# Tuning a minibinder against a four-helix bundle copper-binding protein

The target is a four-helix bundle copper-binding protein from Chitinophagaceae. Its binding site runs along helices, with a hydrophobic patch beside a stretch of charged and polar residues.

Target sequence: MTALAPSAQACLEAWINCENLLAEISLRQPGYAHSLEKTLDDCALMCMETWQAIKSNDPNTRNMMLLCIGLCEECADACNRYNDPFFSQCARACRKCANRMADVSLQSVLLQ

Starting minibinder, 79 residues long: MNVTREEFREILTQKIEEFREEAESFAEAAENSGDPEEREYFAFKAGRYGRRKRRLEILLEFSDELTDEQMRAIVRVIV

Predicted complex (target, then binder):
């Protein structure tokens, strides 16, 4: 098991939750802002690209993880503005993903 | 719901084609719309379906890397 396996798992879970929330808000009504949809979609994309980078041992993986941290934290903040279980679940998944990647990034200075 | 790896790949292949069709449909709707806000929304949706398609293509390529639990979770999201 590589040091990045927990980060890869968290990226996939965050992607799943972002996609679930995007589907849910589409069913509820068009009252949600386009900026929320864009934030979720950007986060989902970055999570999947980071997952791919980890699985393929991409030399840009570290840089992608740093960008993914930022998007995940932004997405979690956006979701936390709503008092709703679907939003809370997505926020937790995104925050967990950001935290896992931040922990590994801190450790990677020592592992080089 | 139990999904074999081969069934999972078949589901992904089907959804990839479905998302490609949705992206094309929304792109055409954007081209045919006279309302600027409507055009922007349709263009956004077309882009989103294109990116969903691409992400499923990635998952299909790396399907051997997924656990049974992960495959089930992904199917619930895309079906």
């Amino acid at each position: 098991m590589t040091a990045l396996a927990p980060s890869a798992q968290a990226c996939l879970e965050a992607w799943i939750n972002c996609e679930n929330l995007l589907a849910e808000i589409s069913l509820r009504q068009p009252g949600y802002a386009h900026s929320l949809e864009k934030t979720l979609d950007d986060c989902a994309l970055m999570c999947m690209e980071t997952w791919q980078a980890i699985k393929s041992n991409d030399p840009n993986t570290r840089n992608m993880m740093l960008l993914c941290i930022g998007l995940c934290e932004e997405c979690a903040d956006a979701c936390n503005r709503y008092n709703d279980p679907f939003f809370s679940q997505c926020a937790r998944a995104c925050r967990k993903c950001a935290n896992r990647m931040a922990d590994v990034s801190l450790q990677s200075v020592l592992l080089q | 719901m139990n999904v074999t790896r081969e069934e999972f790949r078949e589901i992904l292949t089907q959804k990839i084609e479905e998302f490609r069709e949705e992206a094309e449909s929304f792109a055409e709707a954007a081209e045919n719309s006279g309302d600027p806000e409507e055009r922007e929304y349709f263009a956004f949706k077309a882009g989103r379906y294109g990116r969903r398609k691409r992400r499923l293509e990635i998952l299909l390529e790396f399907s051997d890397e997924l656990t049974d639990e992960q495959m089930r979770a992904i199917v619930r999201v895309i079906v």

The target's hydrophobic patch includes L12, W15, I16, M48 and W51, and its polar stretch includes E19, H34, E37, K38 and D41. The binder meets them mainly through its helices 2 and 3.

All structures and binding changes here are computed by a model rather than measured. Each mutant is compared with the parent sequence, meaning the best design so far, and only a predicted improvement is carried forward.

## 1. F44W

Binder F44, in helix 2, rests against target E37 and K38. Is F44W a gain-of-affinity substitution? Yes, predicted affinity improves greatly, and W44 joins the parent sequence.

Tryptophan keeps those contacts and also reaches target H34 and D41. Its larger ring system probably covers more of this polar surface.

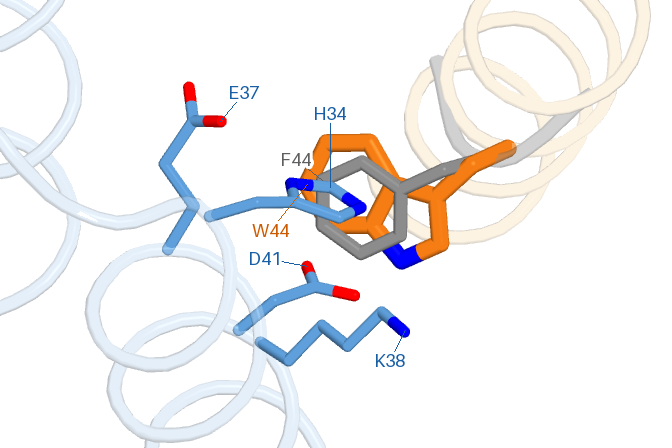
F44W beside target H34, E37, K38 and D41, with the old side chain gray, the new one orange and target residues blue. Throughout, dashed lines are the polar contacts of just the one model drawn; the text follows the consensus of the predictions, so the two can differ.

## 2. R51S

Binder R51, in helix 2, forms a salt bridge with target D41. Is it fair to say that R51S outperforms the parent sequence? No, it is predicted to underperform.

Serine hydrogen-bonds to D41 instead. Binder R54 gains contacts, but W44 loses some packing and R48 loses its bridge to target E19. A short, neutral side chain seems a poor substitute for the charge pair.

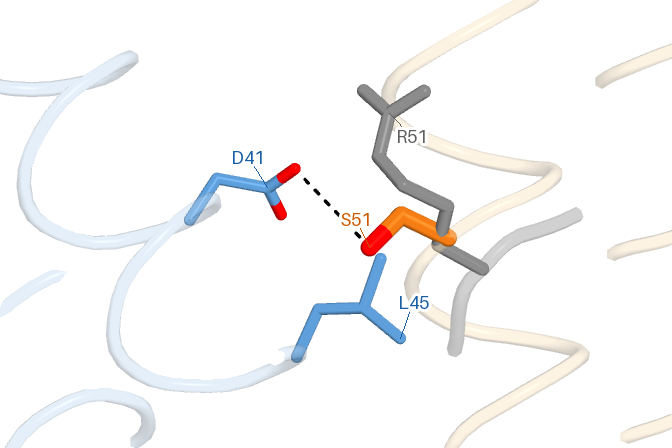
R51S with target D41 and L45.

## 3. L66R

Binder L66, in the loop after helix 2, leans on target W51. Should we keep or toss L66R? Toss it, since modelled binding is far worse.

The mutant cannot be placed reliably on the target, so its contacts are unknown. A charged group may be unwelcome at this hydrophobic spot.

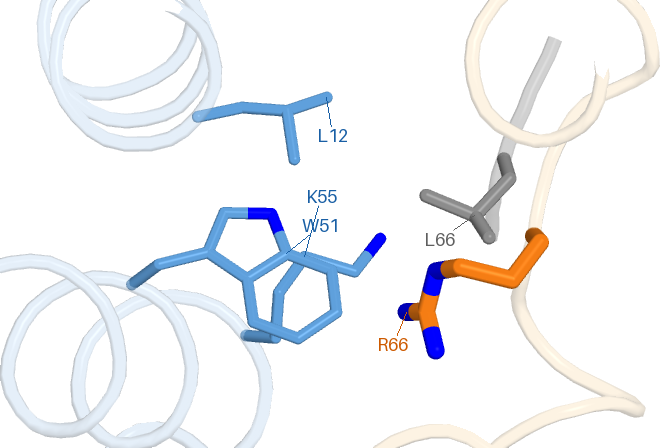
L66R with target L12, W51 and K55.

## 4. E61D

Binder E61, in helix 2, only grazes target Q52. Can you tell whether E61D damages the interface? It likely does not, as predicted binding holds.

Aspartate makes no lasting target contact. Shortening a peripheral side chain while keeping its charge probably changes little, and E61 stays.

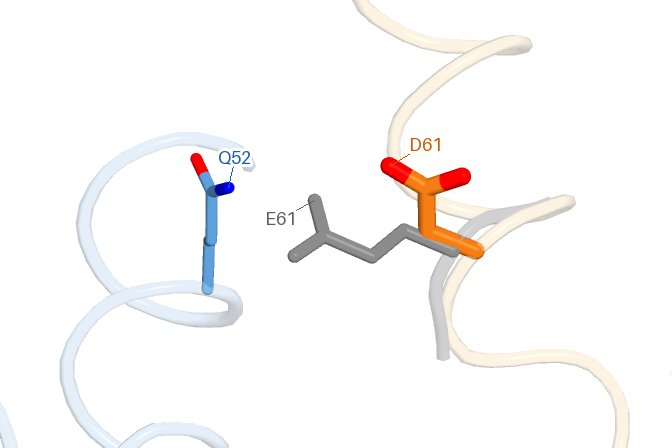
E61D with target Q52.

## 5. I58L

Binder I58, in helix 2, lies against target W51 and Q52. Does I58L gain affinity? No, computed affinity is essentially unchanged, so I58 stays.

Leucine touches both residues and adds target M48. These equally sized hydrophobic side chains appear to fill the space comparably.

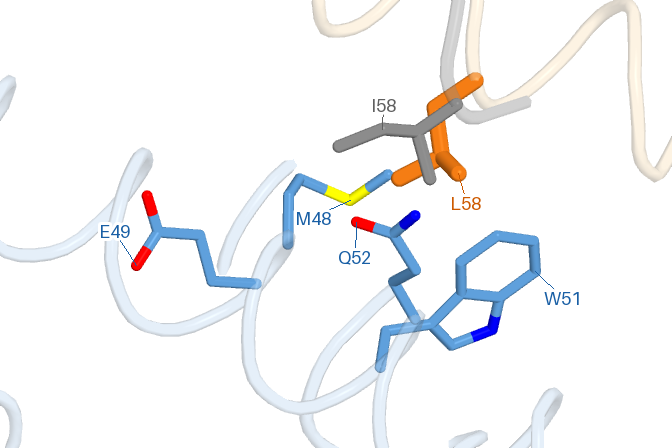
I58L with target M48, E49, W51 and Q52.

## 6. Y41E

Binder Y41, in helix 2, sits against target H34. Does the Y41E mutant outperform the parent sequence? No, it falls short in the prediction.

Glutamate hydrogen-bonds to H34, while binder W44 loses touch with target K38. The new bond apparently does not repay the loss of aromatic packing.

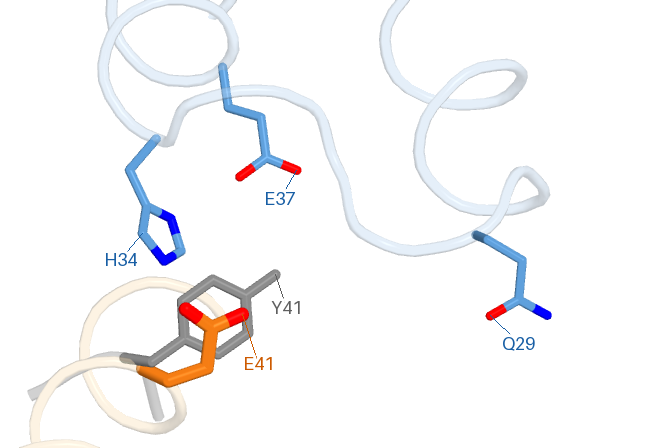
Y41E with target Q29, H34 and E37.

## 7. F62V

Binder F62, late in helix 2, nestles among target W51, Q52, K55 and S56. Is F62V one to keep or toss? Toss it, because predicted binding drops sharply.

No dependable bound arrangement emerges. Valine is plausibly too small to span the surface that the ring covers.

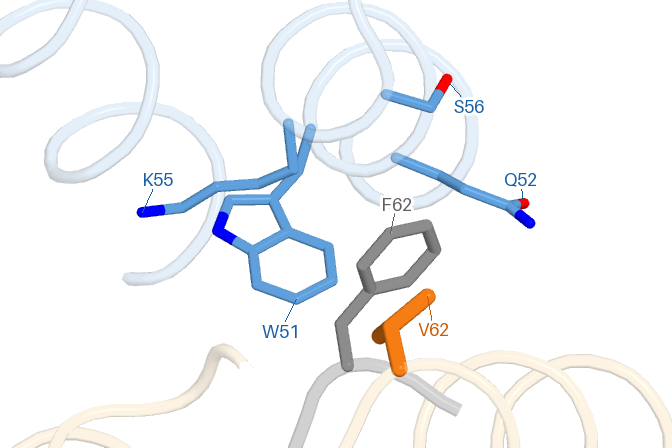
F62V with target W51, Q52, K55 and S56.

## 8. L59M

Binder L59, in helix 2, fits against target W15, M48 and W51. Would you say L59M damages the interface? Yes, binding is expected to suffer.

Methionine retains these partners and adds target L12, so the contacts do not explain the decline. Its more flexible chain may cost more to hold in place.

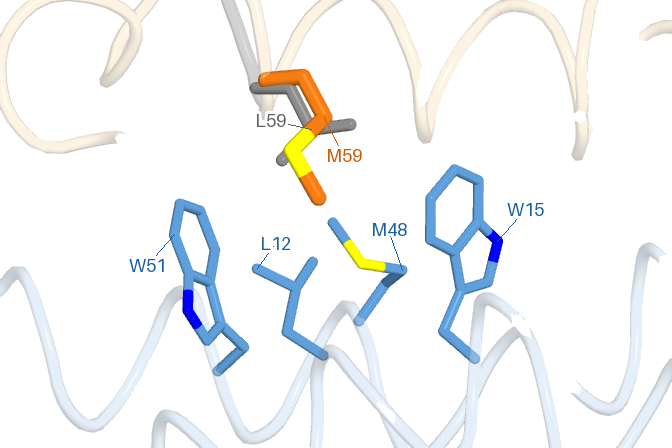
L59M with target L12, W15, M48 and W51.

## 9. L59V

L59V changes the same binder leucine, which touches target W15, M48 and W51. Is this a gain-of-affinity mutation? No, it reduces predicted affinity.

Valine reaches only W15, and contacts gained elsewhere do not compensate. Together with the methionine result, this suggests that leucine's shape matters as well as its hydrophobicity.

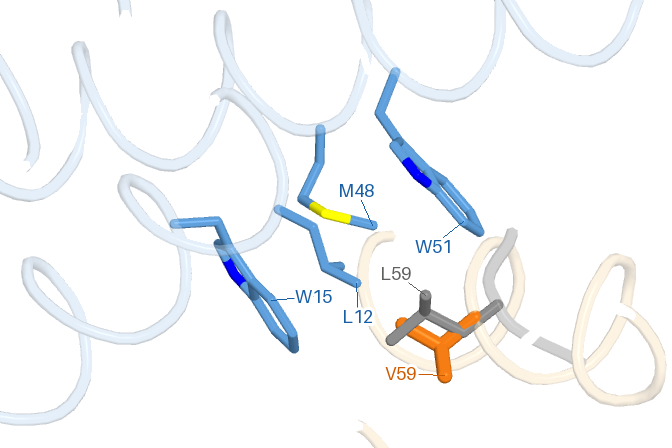
L59V with target L12, W15, M48 and W51.

## 10. E61W

E61W puts a large ring where the binder's glutamate brushes target Q52. Is it accurate to say this mutant beats the parent sequence? No, its modelled binding is weaker.

Tryptophan finds no stable partner on the target, and the contacts leave the loss unexplained. Exposing a bulky hydrophobic group in place of a charge could be unfavorable.

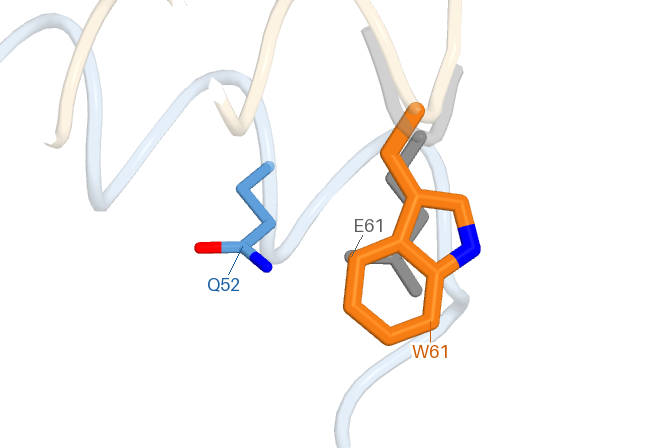
E61W with target Q52.

## 11. F62P

F62P removes the binder ring that meets target W51, Q52, K55 and S56. Keep or toss, as far as binding goes? Toss, as computed binding worsens.

Proline has no persistent target contact. Binder I58 also loses target W51, and binder L59 loses target W15. Lacking a backbone amide hydrogen, proline may distort the end of helix 2.

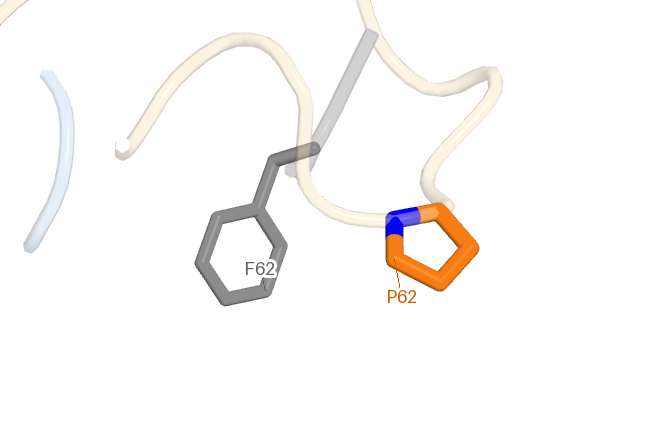
F62P, with the old binder laid onto the new pose and no target residue near enough to draw.

## 12. R48K

Binder R48, in helix 2, forms salt bridges with target E19 and D41 and presses against target L22 and D41. Can you tell whether R48K harms the interface? It likely does, since predicted binding suffers badly.

Lysine merely skims target E37, and binder Y41 and W44 both lose packing. Positive charge alone seems insufficient when the fit against L22 and D41 is gone.

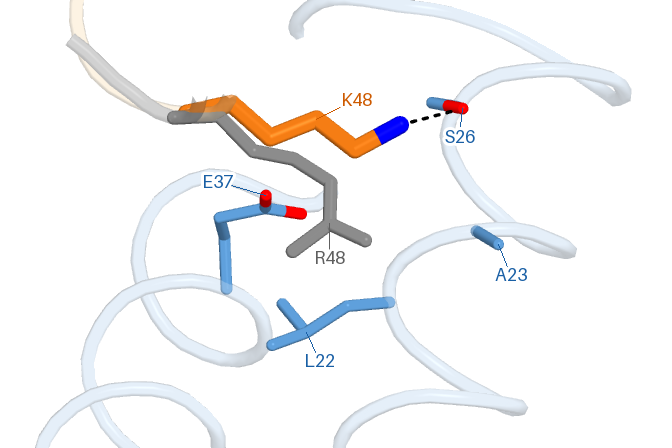
R48K, with the old binder laid onto the new pose, beside target L22, A23, S26 and E37.

## 13. F62R

F62R brings a charge to the binder position that touches target W51, Q52, K55 and S56. Does it raise affinity? No, predicted affinity falls.

Arginine still reaches W51, K55 and S56 but loses Q52. It probably packs less snugly than phenylalanine, and its charge may repel target K55.

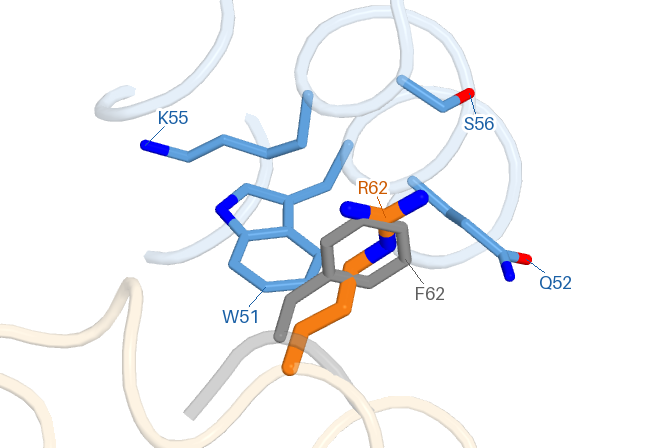
F62R with target W51, Q52, K55 and S56.

## 14. R48H

R48H replaces the binder arginine that engages target E19, L22 and D41. Is it fair to say this mutant outperforms the parent sequence? Yes, it is predicted to bind better, and H48 is carried forward.

Histidine gives up the salt bridges but stays against L22 and D41, hydrogen-bonding to the latter. Among other gains, binder K45 forms a salt bridge with target E37. Set beside lysine, this suggests that fit against L22 and D41 matters more than charge.

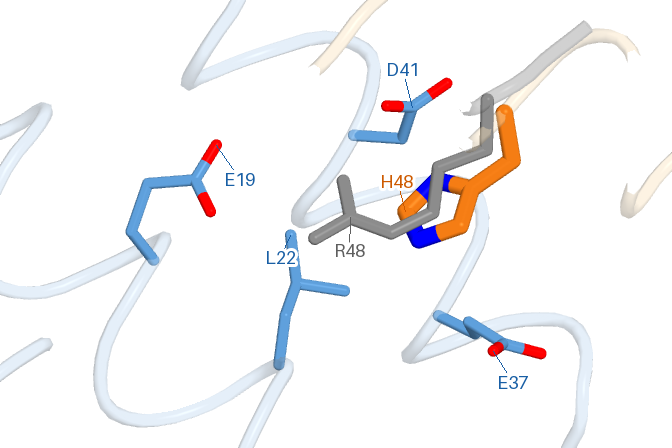
R48H with target E19, L22, E37 and D41.

## 15. I58L

With H48 in place, binder I58 contacts target M48, W51 and Q52. Keep or toss I58L in this setting? Either would do, as modelled binding is about the same, and the parent sequence retains I58.

Leucine meets the same target residues, again suggesting that both shapes fit.

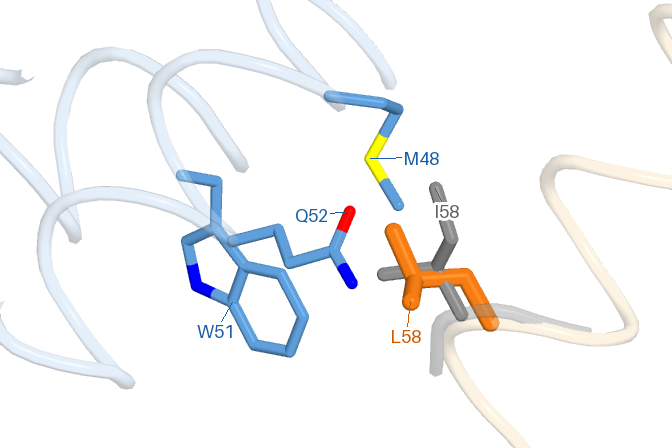
I58L with target M48, W51 and Q52.

## 16. I74M

Binder I74, in helix 3, tucks against target L12, W15 and I16. Would you expect I74M to damage the interface? The model says yes, binding likely suffers.

Methionine retains only I16. Despite some gains elsewhere, binder R55, L56 and I58 also lose packing. Compact, branched isoleucine may seat the helices better on the hydrophobic patch.

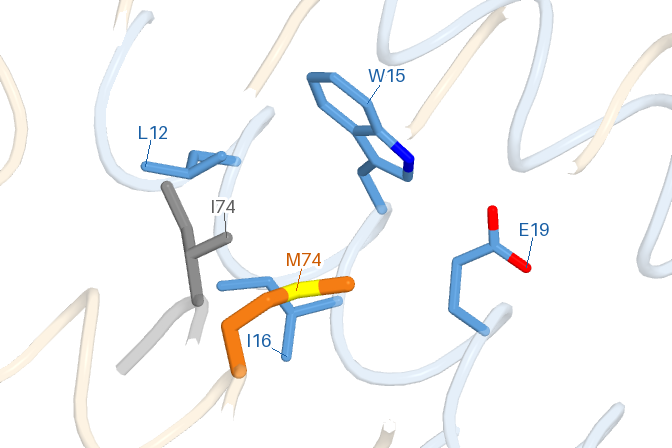
I74M with target L12, W15, I16 and E19.

## 17. V77A

Binder V77, in helix 3, touches target I16, E19 and N20. Is V77A a gain-of-affinity substitution? Yes, predicted affinity improves, and A77 is kept.

Alanine touches only N20, and contacts shift elsewhere. Binder R52 gains target L22, binder I58 trades target W51 for W15, and binder E65 forms a salt bridge with target K55, while binder R55 and L56 lose some packing. The smaller side chain may let the binder settle more favorably.

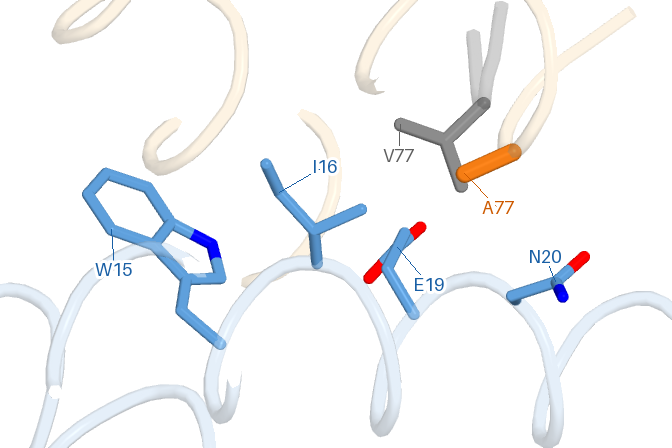
V77A with target W15, I16, E19 and N20.

## The resulting design

The best design carries F44W, R48H and V77A. It is predicted to bind far better than the start, and its interface is modelled with confidence.

Final sequence: MNVTREEFREILTQKIEEFREEAESFAEAAENSGDPEEREYFAWKAGHYGRRKRRLEILLEFSDELTDEQMRAIVRAIV

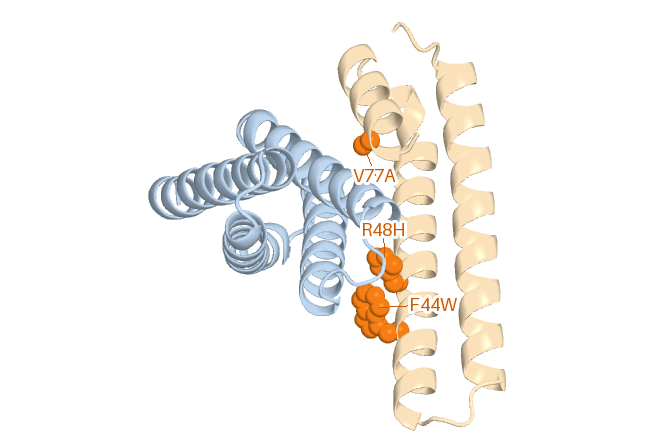
The whole final complex, with the target pale blue, the binder pale orange and the F44W, R48H and V77A side chains as orange spheres.

## What this target wants from a binder

Along the target's polar stretch, the predictions favor rings on the binder: Y41 against H34, W44 across H34, E37, K38 and D41, and H48 against L22 and D41. Basic residues supply salt bridges around them, with binder R51 preferred over serine opposite target D41. Binder K45, R52 and R55 also pair with target acids, though no mutant tests them.

Around the hydrophobic patch, the predictions favor binder L59 on target W15, binder F62 and L66 on target W51, and binder I74 on target I16. Binder position 77 does better with alanine than valine, position 58 accepts isoleucine or leucine, and position 61 accepts either acid.

The largest predicted losses come from R48K, F62V and L66R. The predictions also advise against glutamate at binder position 41, valine at 59, methionine at 59 or 74, tryptophan at 61, and proline or arginine at 62.